The starting design is a 64-residue minibinder with two helices, modelled against the flagellar biosynthesis protein FlgN from Thermoanaerobacteraceae.

Target sequence: MISDVKKLIELAEDKLKYLNDMLLLNNELNKAINSQNLDDIKSILGRKQDIINNIDKIDKEFIPMYNLYKKVNRIDSIFNTPNNNAEKSVLKGILIEIRSTLERIKDVEDKNIEDINSAFKNLEDKLSDLSKGKKGYIEYLKYYTPGSYFVDKKR

Starting binder: DDDFEIEILEIAIKAIDKILDKLEEAIDDDDDDDEKKKYIKYFKLFIQLNNEYFKLKLKRRFKF

Modelled complex:
Amino acid sequence: MISDVKKLIELAEDKLKYLNDMLLLNNELNKAINSQNLDDIKSILGRKQDIINNIDKIDKEFIPMYNLYKKVNRIDSIFNTPNNNAEKSVLKGILIEIRSTLERIKDVEDKNIEDINSAFKNLEDKLSDLSKGKKGYIEYLKYYTPGSYFVDKKR
Amino acid sequence: DDDFEIEILEIAIKAIDKILDKLEEAIDDDDDDDEKKKYIKYFKLFIQLNNEYFKLKLKRRFKF
Repeated sequence: MISDVKKLIELAEDKLKYLNDMLLLNNELNKAINSQNLDDIKSILGRKQDIINNIDKIDKEFIPMYNLYKKVNRIDSIFNTPNNNAEKSVLKGILIEIRSTLERIKDVEDKNIEDINSAFKNLEDKLSDLSKGKKGYIEYLKYYTPGSYFVDKKR
Repeated sequence: DDDFEIEILEIAIKAIDKILDKLEEAIDDDDDDDEKKKYIKYFKLFIQLNNEYFKLKLKRRFKF
């Protein structure tokens, strides 16, 4: 039905909008990781989760309609279908942009994963070095003031 | 099955978030390096679980 293709286009456009927001958040996440701003990292991860929830809502409607559309029109992949219809050409164009945006999102996610490992390895190493130094100082204090170390701050 | 794994990740992420909140309340500025180390380790786990969650959620979106 003609209305089905128009609805597919509308849903695909909404999905692409959220995916562009996700790509922007991934770039912001890279900045937060490299500045080791843990509050910003946590906030950005929450906002990404909200985007995923909205995409899930769109896909609950889009995916069944799209699969039926492909079956009725005998399409294996819309990317291999000739552009012989204006609405089909618009839908194909949006889906190409969605695929491209997903690839960019994945590329930035892979970079963020690498940057996370490096940033937190440095933090873990610094904290380990401080712990060793503080532990030595605390053991020195225990030698001269045994017992007082345990008062009230135990967690 | 990705749906089951996604559900487990959602549960784990919420649990780690609560642990992070409690550690944030417990950490004083200068006096517990073990709690700060624990916070950093759980924060890294929180990020890793979120990354796996996003990977699984976006994986199916590559199918057309």

The binder's second helix lies along the target's helices, with Phe43, Ile47, Phe54 and Phe62 against largely nonpolar patches. From its first helix, Asp17 and Asp21 form salt bridges with target Lys42. All structures and outcomes here are computed predictions, and none has been checked by experiment. Each mutant is compared with the reference, the best design so far, and residues belong to the binder unless assigned to the target.

Q: What happens on changing glutamate 24 to valine and phenylalanine 54 to tyrosine?

A: Predicted affinity decreases sharply. Neither residue at 24 makes lasting contact. Tyr54 stays against target Leu45, Lys48 and Ile52 and hydrogen bonds to the backbone of that leucine, but the binder moves and Arg61 leaves target Leu102. Accommodating the hydroxyl may cost more than its bond returns.

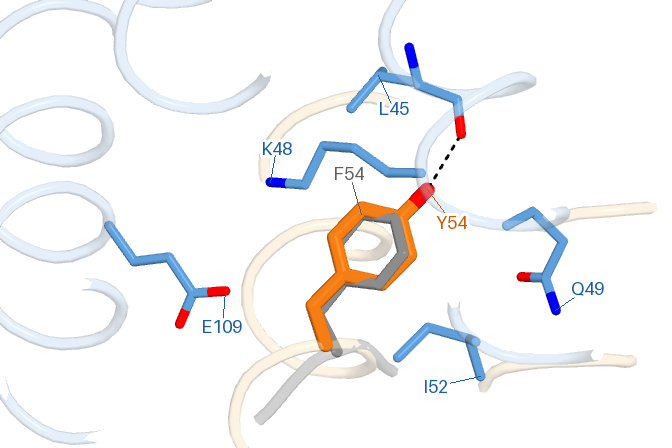
Phenylalanine 54 to tyrosine near target Leu45, Lys48 and Ile52, with the old side chain gray, the new one orange and target residues blue. The close-ups each come from a single predicted structure, whose polar contacts are dashed; only those that persist from model to model count as bonds in the text.

Q: What about lysine 57 to valine with leucine 58 to valine?

A: This mutant is expected to be a weaker binder. Val57 still touches target Ile52 but cannot keep the lysine's salt bridge to target Asp56, a plausible cost. Position 58 trades target Ile52 for Leu102 as the binder resettles.

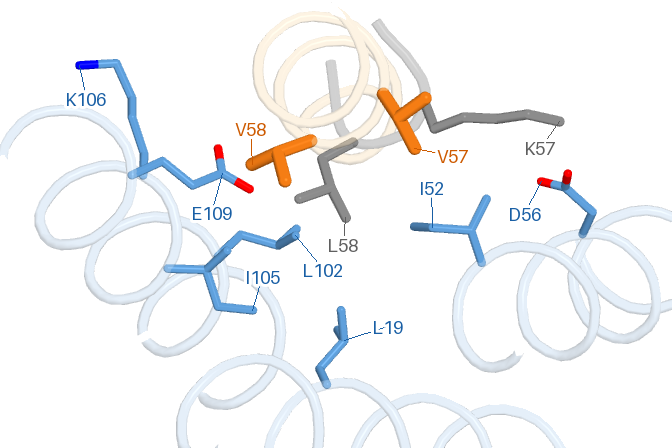
Lysine 57 and leucine 58 to valine, near target Ile52, Asp56 and Leu102.

Q: How does glutamate 35 to aspartate fare alongside phenylalanine 43 to tryptophan?

A: It is predicted to bind more weakly. Position 35 stays off the interface, and Trp43 meets the same target residues as phenylalanine: Leu38, Ile41, Lys42 and Phe120. The larger ring may displace the helix, since Phe46 loses target Lys42, although other contacts form.

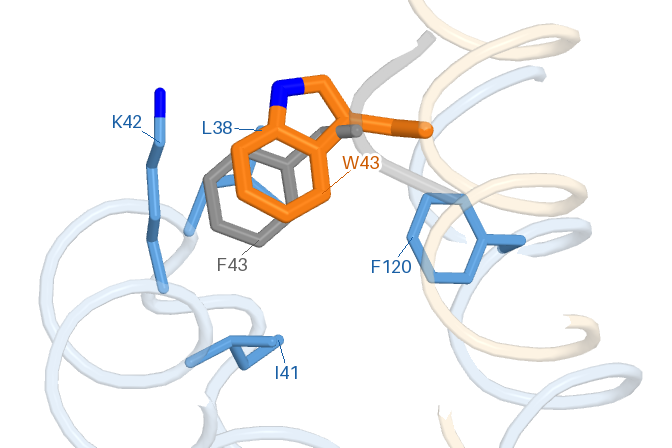
Phenylalanine 43 to tryptophan among target Leu38, Ile41, Lys42 and Phe120.

Q: What follows from asparagine 50 to aspartate and leucine 58 to glutamate?

A: The pair is predicted to be severely damaging. In the reference, Asn50 rests on target Leu45 and Leu58 on target Ile52, whereas the mutant cannot be placed reliably. Carboxylates are costly to strip of water beside nonpolar side chains, so either could be responsible.

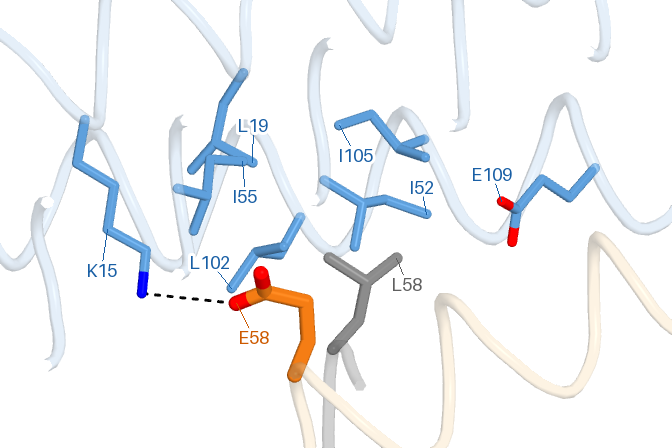
Leucine 58 to glutamate near target Ile52, Leu102 and Glu109.

Q: What do phenylalanine 46 to tyrosine and arginine 61 to glutamine do?

A: Predicted affinity increases. Tyr46 keeps the ring's contacts with target Lys42 and Leu45. Arg61 has salt bridges to target Asp56 and Asp59 but sits near the like-charged target Lys15. Neutral Gln61 hydrogen bonds to both Lys15 and Asp59, which probably suits this mixed-charge site. The binder also adjusts, bringing Leu20 and Glu24 to target Lys42. Both substitutions carry forward in the new reference.

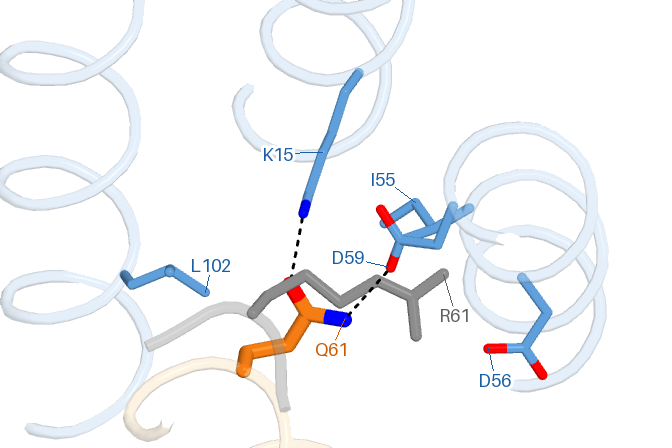
Arginine 61 to glutamine beside target Lys15, Asp56, Asp59 and Leu102.

Q: What is the effect of aspartate 21 to glutamate with leucine 58 to tyrosine?

A: The mutant is expected to bind more weakly. Leu58, now against target Lys106, gives way to a ring that reaches target Met22, Ile105 and Glu109, hydrogen bonding to the last. However, Glu21 only grazes target Lys42, losing the salt bridge, and Ile40 leaves target Leu127. These losses may outweigh the gains.

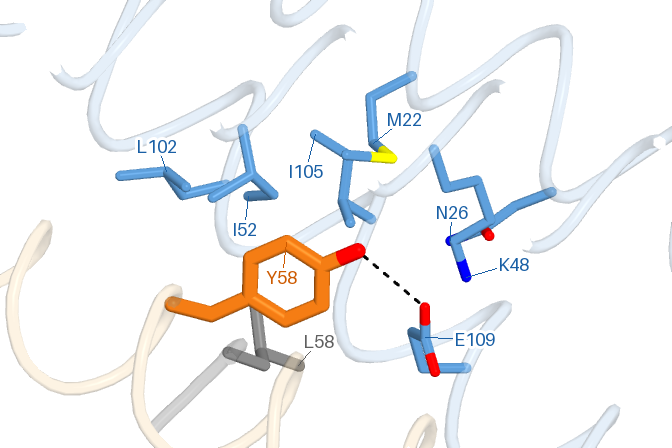
Leucine 58 to tyrosine near target Met22, Ile105 and Glu109.

Q: And isoleucine 13 to proline with lysine 36 to leucine?

A: Predicted affinity falls steeply, and no dependable binding arrangement emerges. Ile13 only brushes target Gln49 and Lys36 has no regular partner, so their contacts explain little. Proline lacks the backbone hydrogen a helix needs and probably disrupts the first helix.

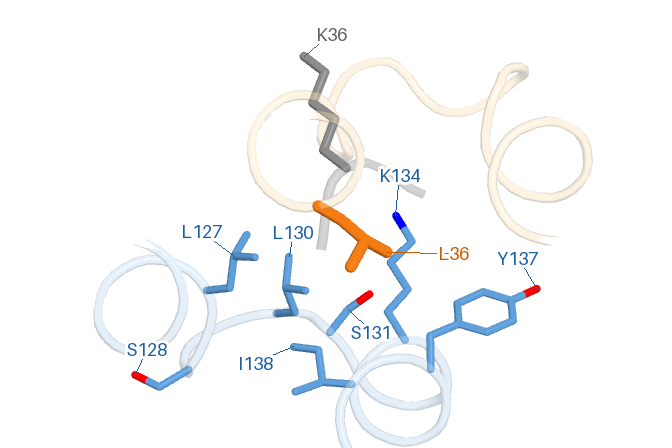
Lysine 36 to leucine near target Leu127, Leu130 and Lys134.

Q: How does the design respond to lysine 44 to arginine and glutamine 61 to aspartate?

A: It is expected to be a much weaker binder. Arg44 retains target Phe120 and the salt bridge to target Glu124, and adds a hydrogen bond to target Asn117. Asp61 loses the glutamine's hydrogen bonds and puts negative charge beside target Asp59, making it the likelier cause.

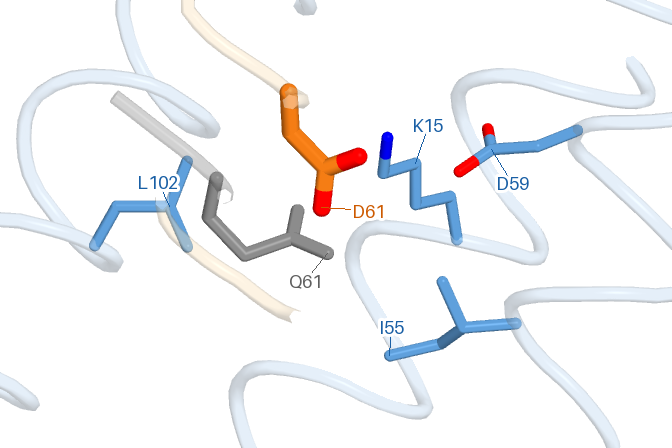
Glutamine 61 to aspartate near target Lys15, Asp59 and Leu102.

Q: What comes of isoleucine 11 to leucine and lysine 37 to glutamine?

A: These are predicted to be tolerated, with no real gain, so the reference stands. Position 11 stays clear of the target. Lys37 leans on target Leu130, while Gln37 just skims target Leu127, suggesting that this contact contributes little.

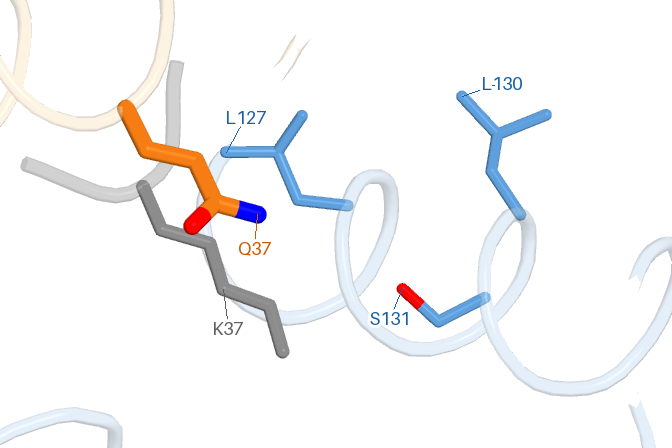
Lysine 37 to glutamine near target Leu127 and Leu130.

Q: What happens with glutamate 24 to arginine and isoleucine 47 to alanine?

A: The combination is predicted to be advantageous. Glu24 pairs with target Lys42 but lies near the negative target Asp39. Arg24 turns that repulsion into a salt bridge and also contacts target Phe150. Ala47 keeps target Phe120 but gives up Ile41 and Ile116, while Tyr39 gains target Leu38 as the binder shifts. Whether alanine helps or is merely affordable is unresolved. This mutant becomes the reference.

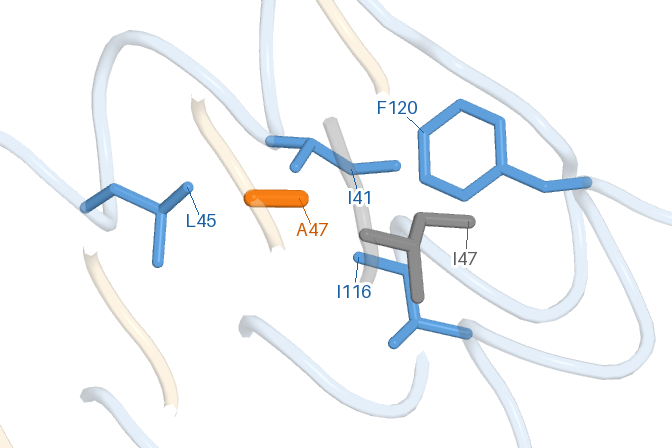
Isoleucine 47 to alanine near target Ile41, Ile116 and Phe120.

Q: How do aspartate 29 to lysine and phenylalanine 62 to methionine compare?

A: Predicted affinity is essentially unchanged. Position 29 lies in a loop with no steady partner, and Met62 covers target Leu102 and Glu103 as the ring does. The neighbouring Phe64 loses touch with target Phe62, without evident cost.

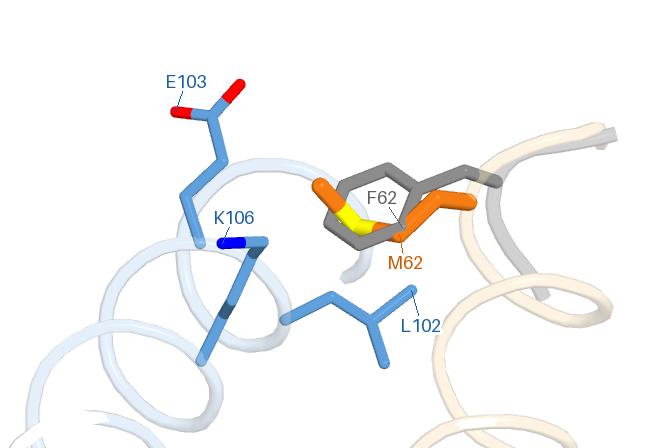
Phenylalanine 62 to methionine beside target Leu102, Glu103 and Lys106.

Q: What if aspartate 29 to glutamate accompanies phenylalanine 62 to methionine?

A: This too is predicted to be tolerated, and the reference stays. Glu29 makes no lasting contact, and Met62 again meets target Leu102 and Glu103. The loop position seems indifferent to charge, and position 62 apparently needs no aromatic ring.

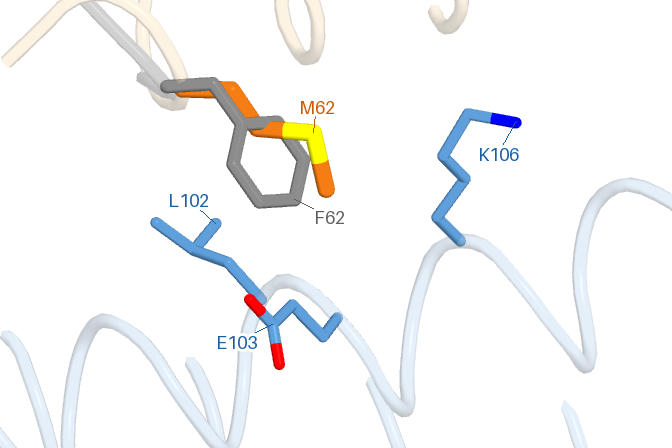
Phenylalanine 62 to methionine in this mutant, with target Leu102, Glu103 and Lys106.

Q: What results from tyrosine 39 to methionine and isoleucine 40 to proline?

A: The mutant is predicted to bind far more weakly. Met39 loses the tyrosine's contacts with target Leu38 and Phe150. Pro40 still touches target Leu127 but may distort the second helix. The binder moves, placing Arg24 near the like-charged target Lys42.

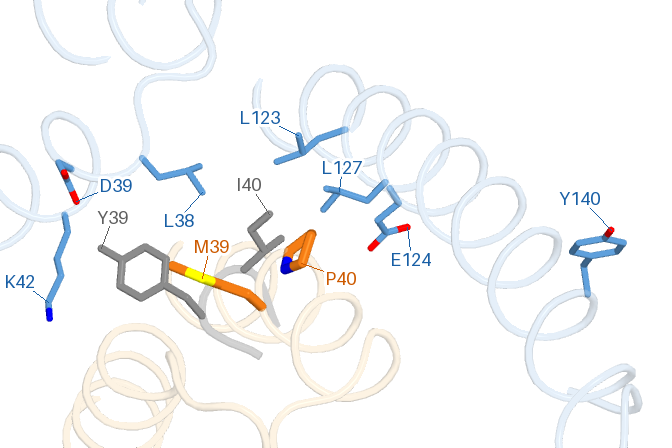
Tyrosine 39 to methionine and isoleucine 40 to proline, near target Leu38 and Leu127.

Q: What about lysine 36 to glutamate and phenylalanine 62 to arginine?

A: Predicted affinity decreases. Position 36 remains without a partner. Arg62 forms a salt bridge with target Glu103 but abandons target Leu102, and Leu58 loses target Lys106. Since methionine keeps the leucine contact and is tolerated, nonpolar coverage seems more valuable here than an ion pair.

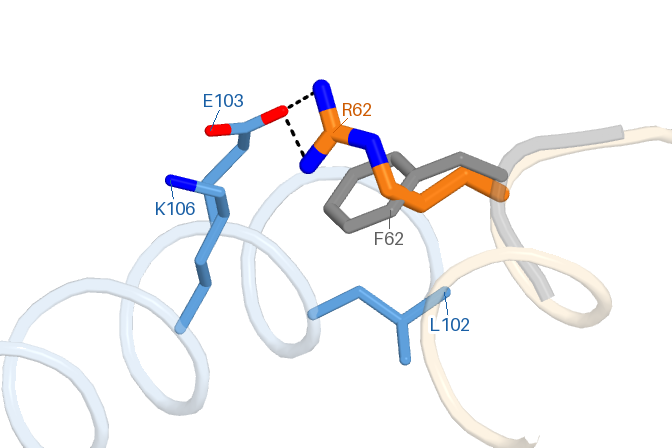
Phenylalanine 62 to arginine near target Leu102, Glu103 and Lys106.

Q: Where do leucine 20 to glutamine and phenylalanine 54 to methionine lead?

A: To a design expected to be a far weaker binder. Gln20 still lies against target Lys42. Met54 keeps target Lys48, Ile52 and Glu109 and reaches Met22, but loses Leu45 and Gln49 as the binder shifts. Together with the tyrosine mutant, this suggests a site fitted to phenylalanine, though neither substitution is tested alone.

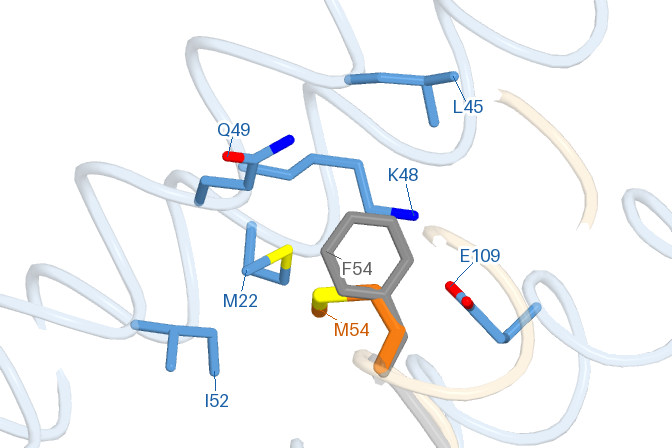
Phenylalanine 54 to methionine among target Met22, Leu45, Lys48 and Ile52.

Q: What do glutamate 25 to lysine and isoleucine 40 to leucine do?

A: Predicted affinity stays about level, and neither is kept. Position 25 does not engage the target. Leu40 retains target Leu127 and adds Phe120, Leu123 and Glu124, so broader contact does not guarantee a better prediction.

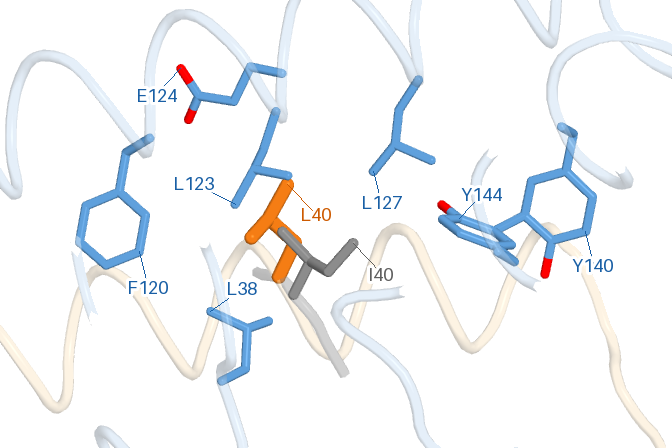
Isoleucine 40 to leucine near target Phe120, Leu123, Glu124 and Leu127.

Q: What is the outcome of arginine 24 to aspartate with asparagine 50 to alanine?

A: These are predicted to be strongly damaging. Asp24 loses the salt bridge to target Asp39 and the contact with target Phe150, only brushing target Tyr149. Ala50 stays on target Leu45 but cannot hydrogen bond to target Gln49, and Tyr46 loses its bond to that glutamine too. Both polar sites probably matter, despite new hydrogen bonds elsewhere.

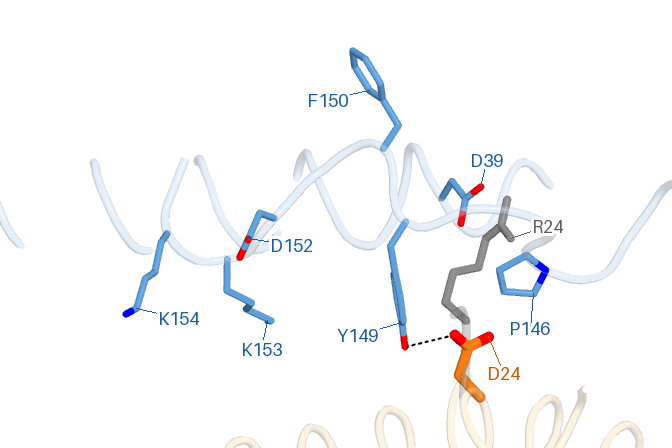
Arginine 24 to aspartate near target Asp39, Tyr149 and Phe150.

The best design overall combines glutamate 24 to arginine, phenylalanine 46 to tyrosine, isoleucine 47 to alanine and arginine 61 to glutamine. It is predicted to bind much more tightly than the start, with a confidently modelled interface.

Final binder: DDDFEIEILEIAIKAIDKILDKLREAIDDDDDDDEKKKYIKYFKLYAQLNNEYFKLKLKRQFKF

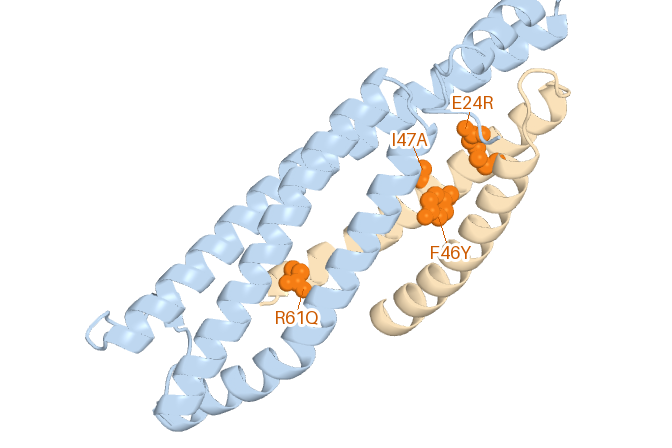
The whole final complex, with the target pale blue, the binder pale orange and side chains that differ from the start as orange spheres.

Because substitutions come in pairs, preferences at single positions are inferences. The predictions favor a nonpolar stripe along the second helix: Tyr39 and Phe43 around target Leu38, Phe54 between target Leu45 and Ile52, leucine at 58, and phenylalanine or methionine at 62 over target Leu102. Isoleucine or leucine serves at 40, and alanine suffices at 47.

Around this stripe they favor matched polar partners: Asp17 and Asp21 for target Lys42, Arg24 for target Asp39, Lys44 for target Glu124 and Lys57 for target Asp56. Neutral hydrogen-bonding side chains suit target Gln49, met by Tyr46 and Asn50, and the oppositely charged target Lys15 and Asp59, bridged by Gln61. They disfavor proline within either helix, larger rings at 43, 54 or 58, acidic residues at 24, 50, 58 or 61, and trading the nonpolar contact at 62 for a salt bridge.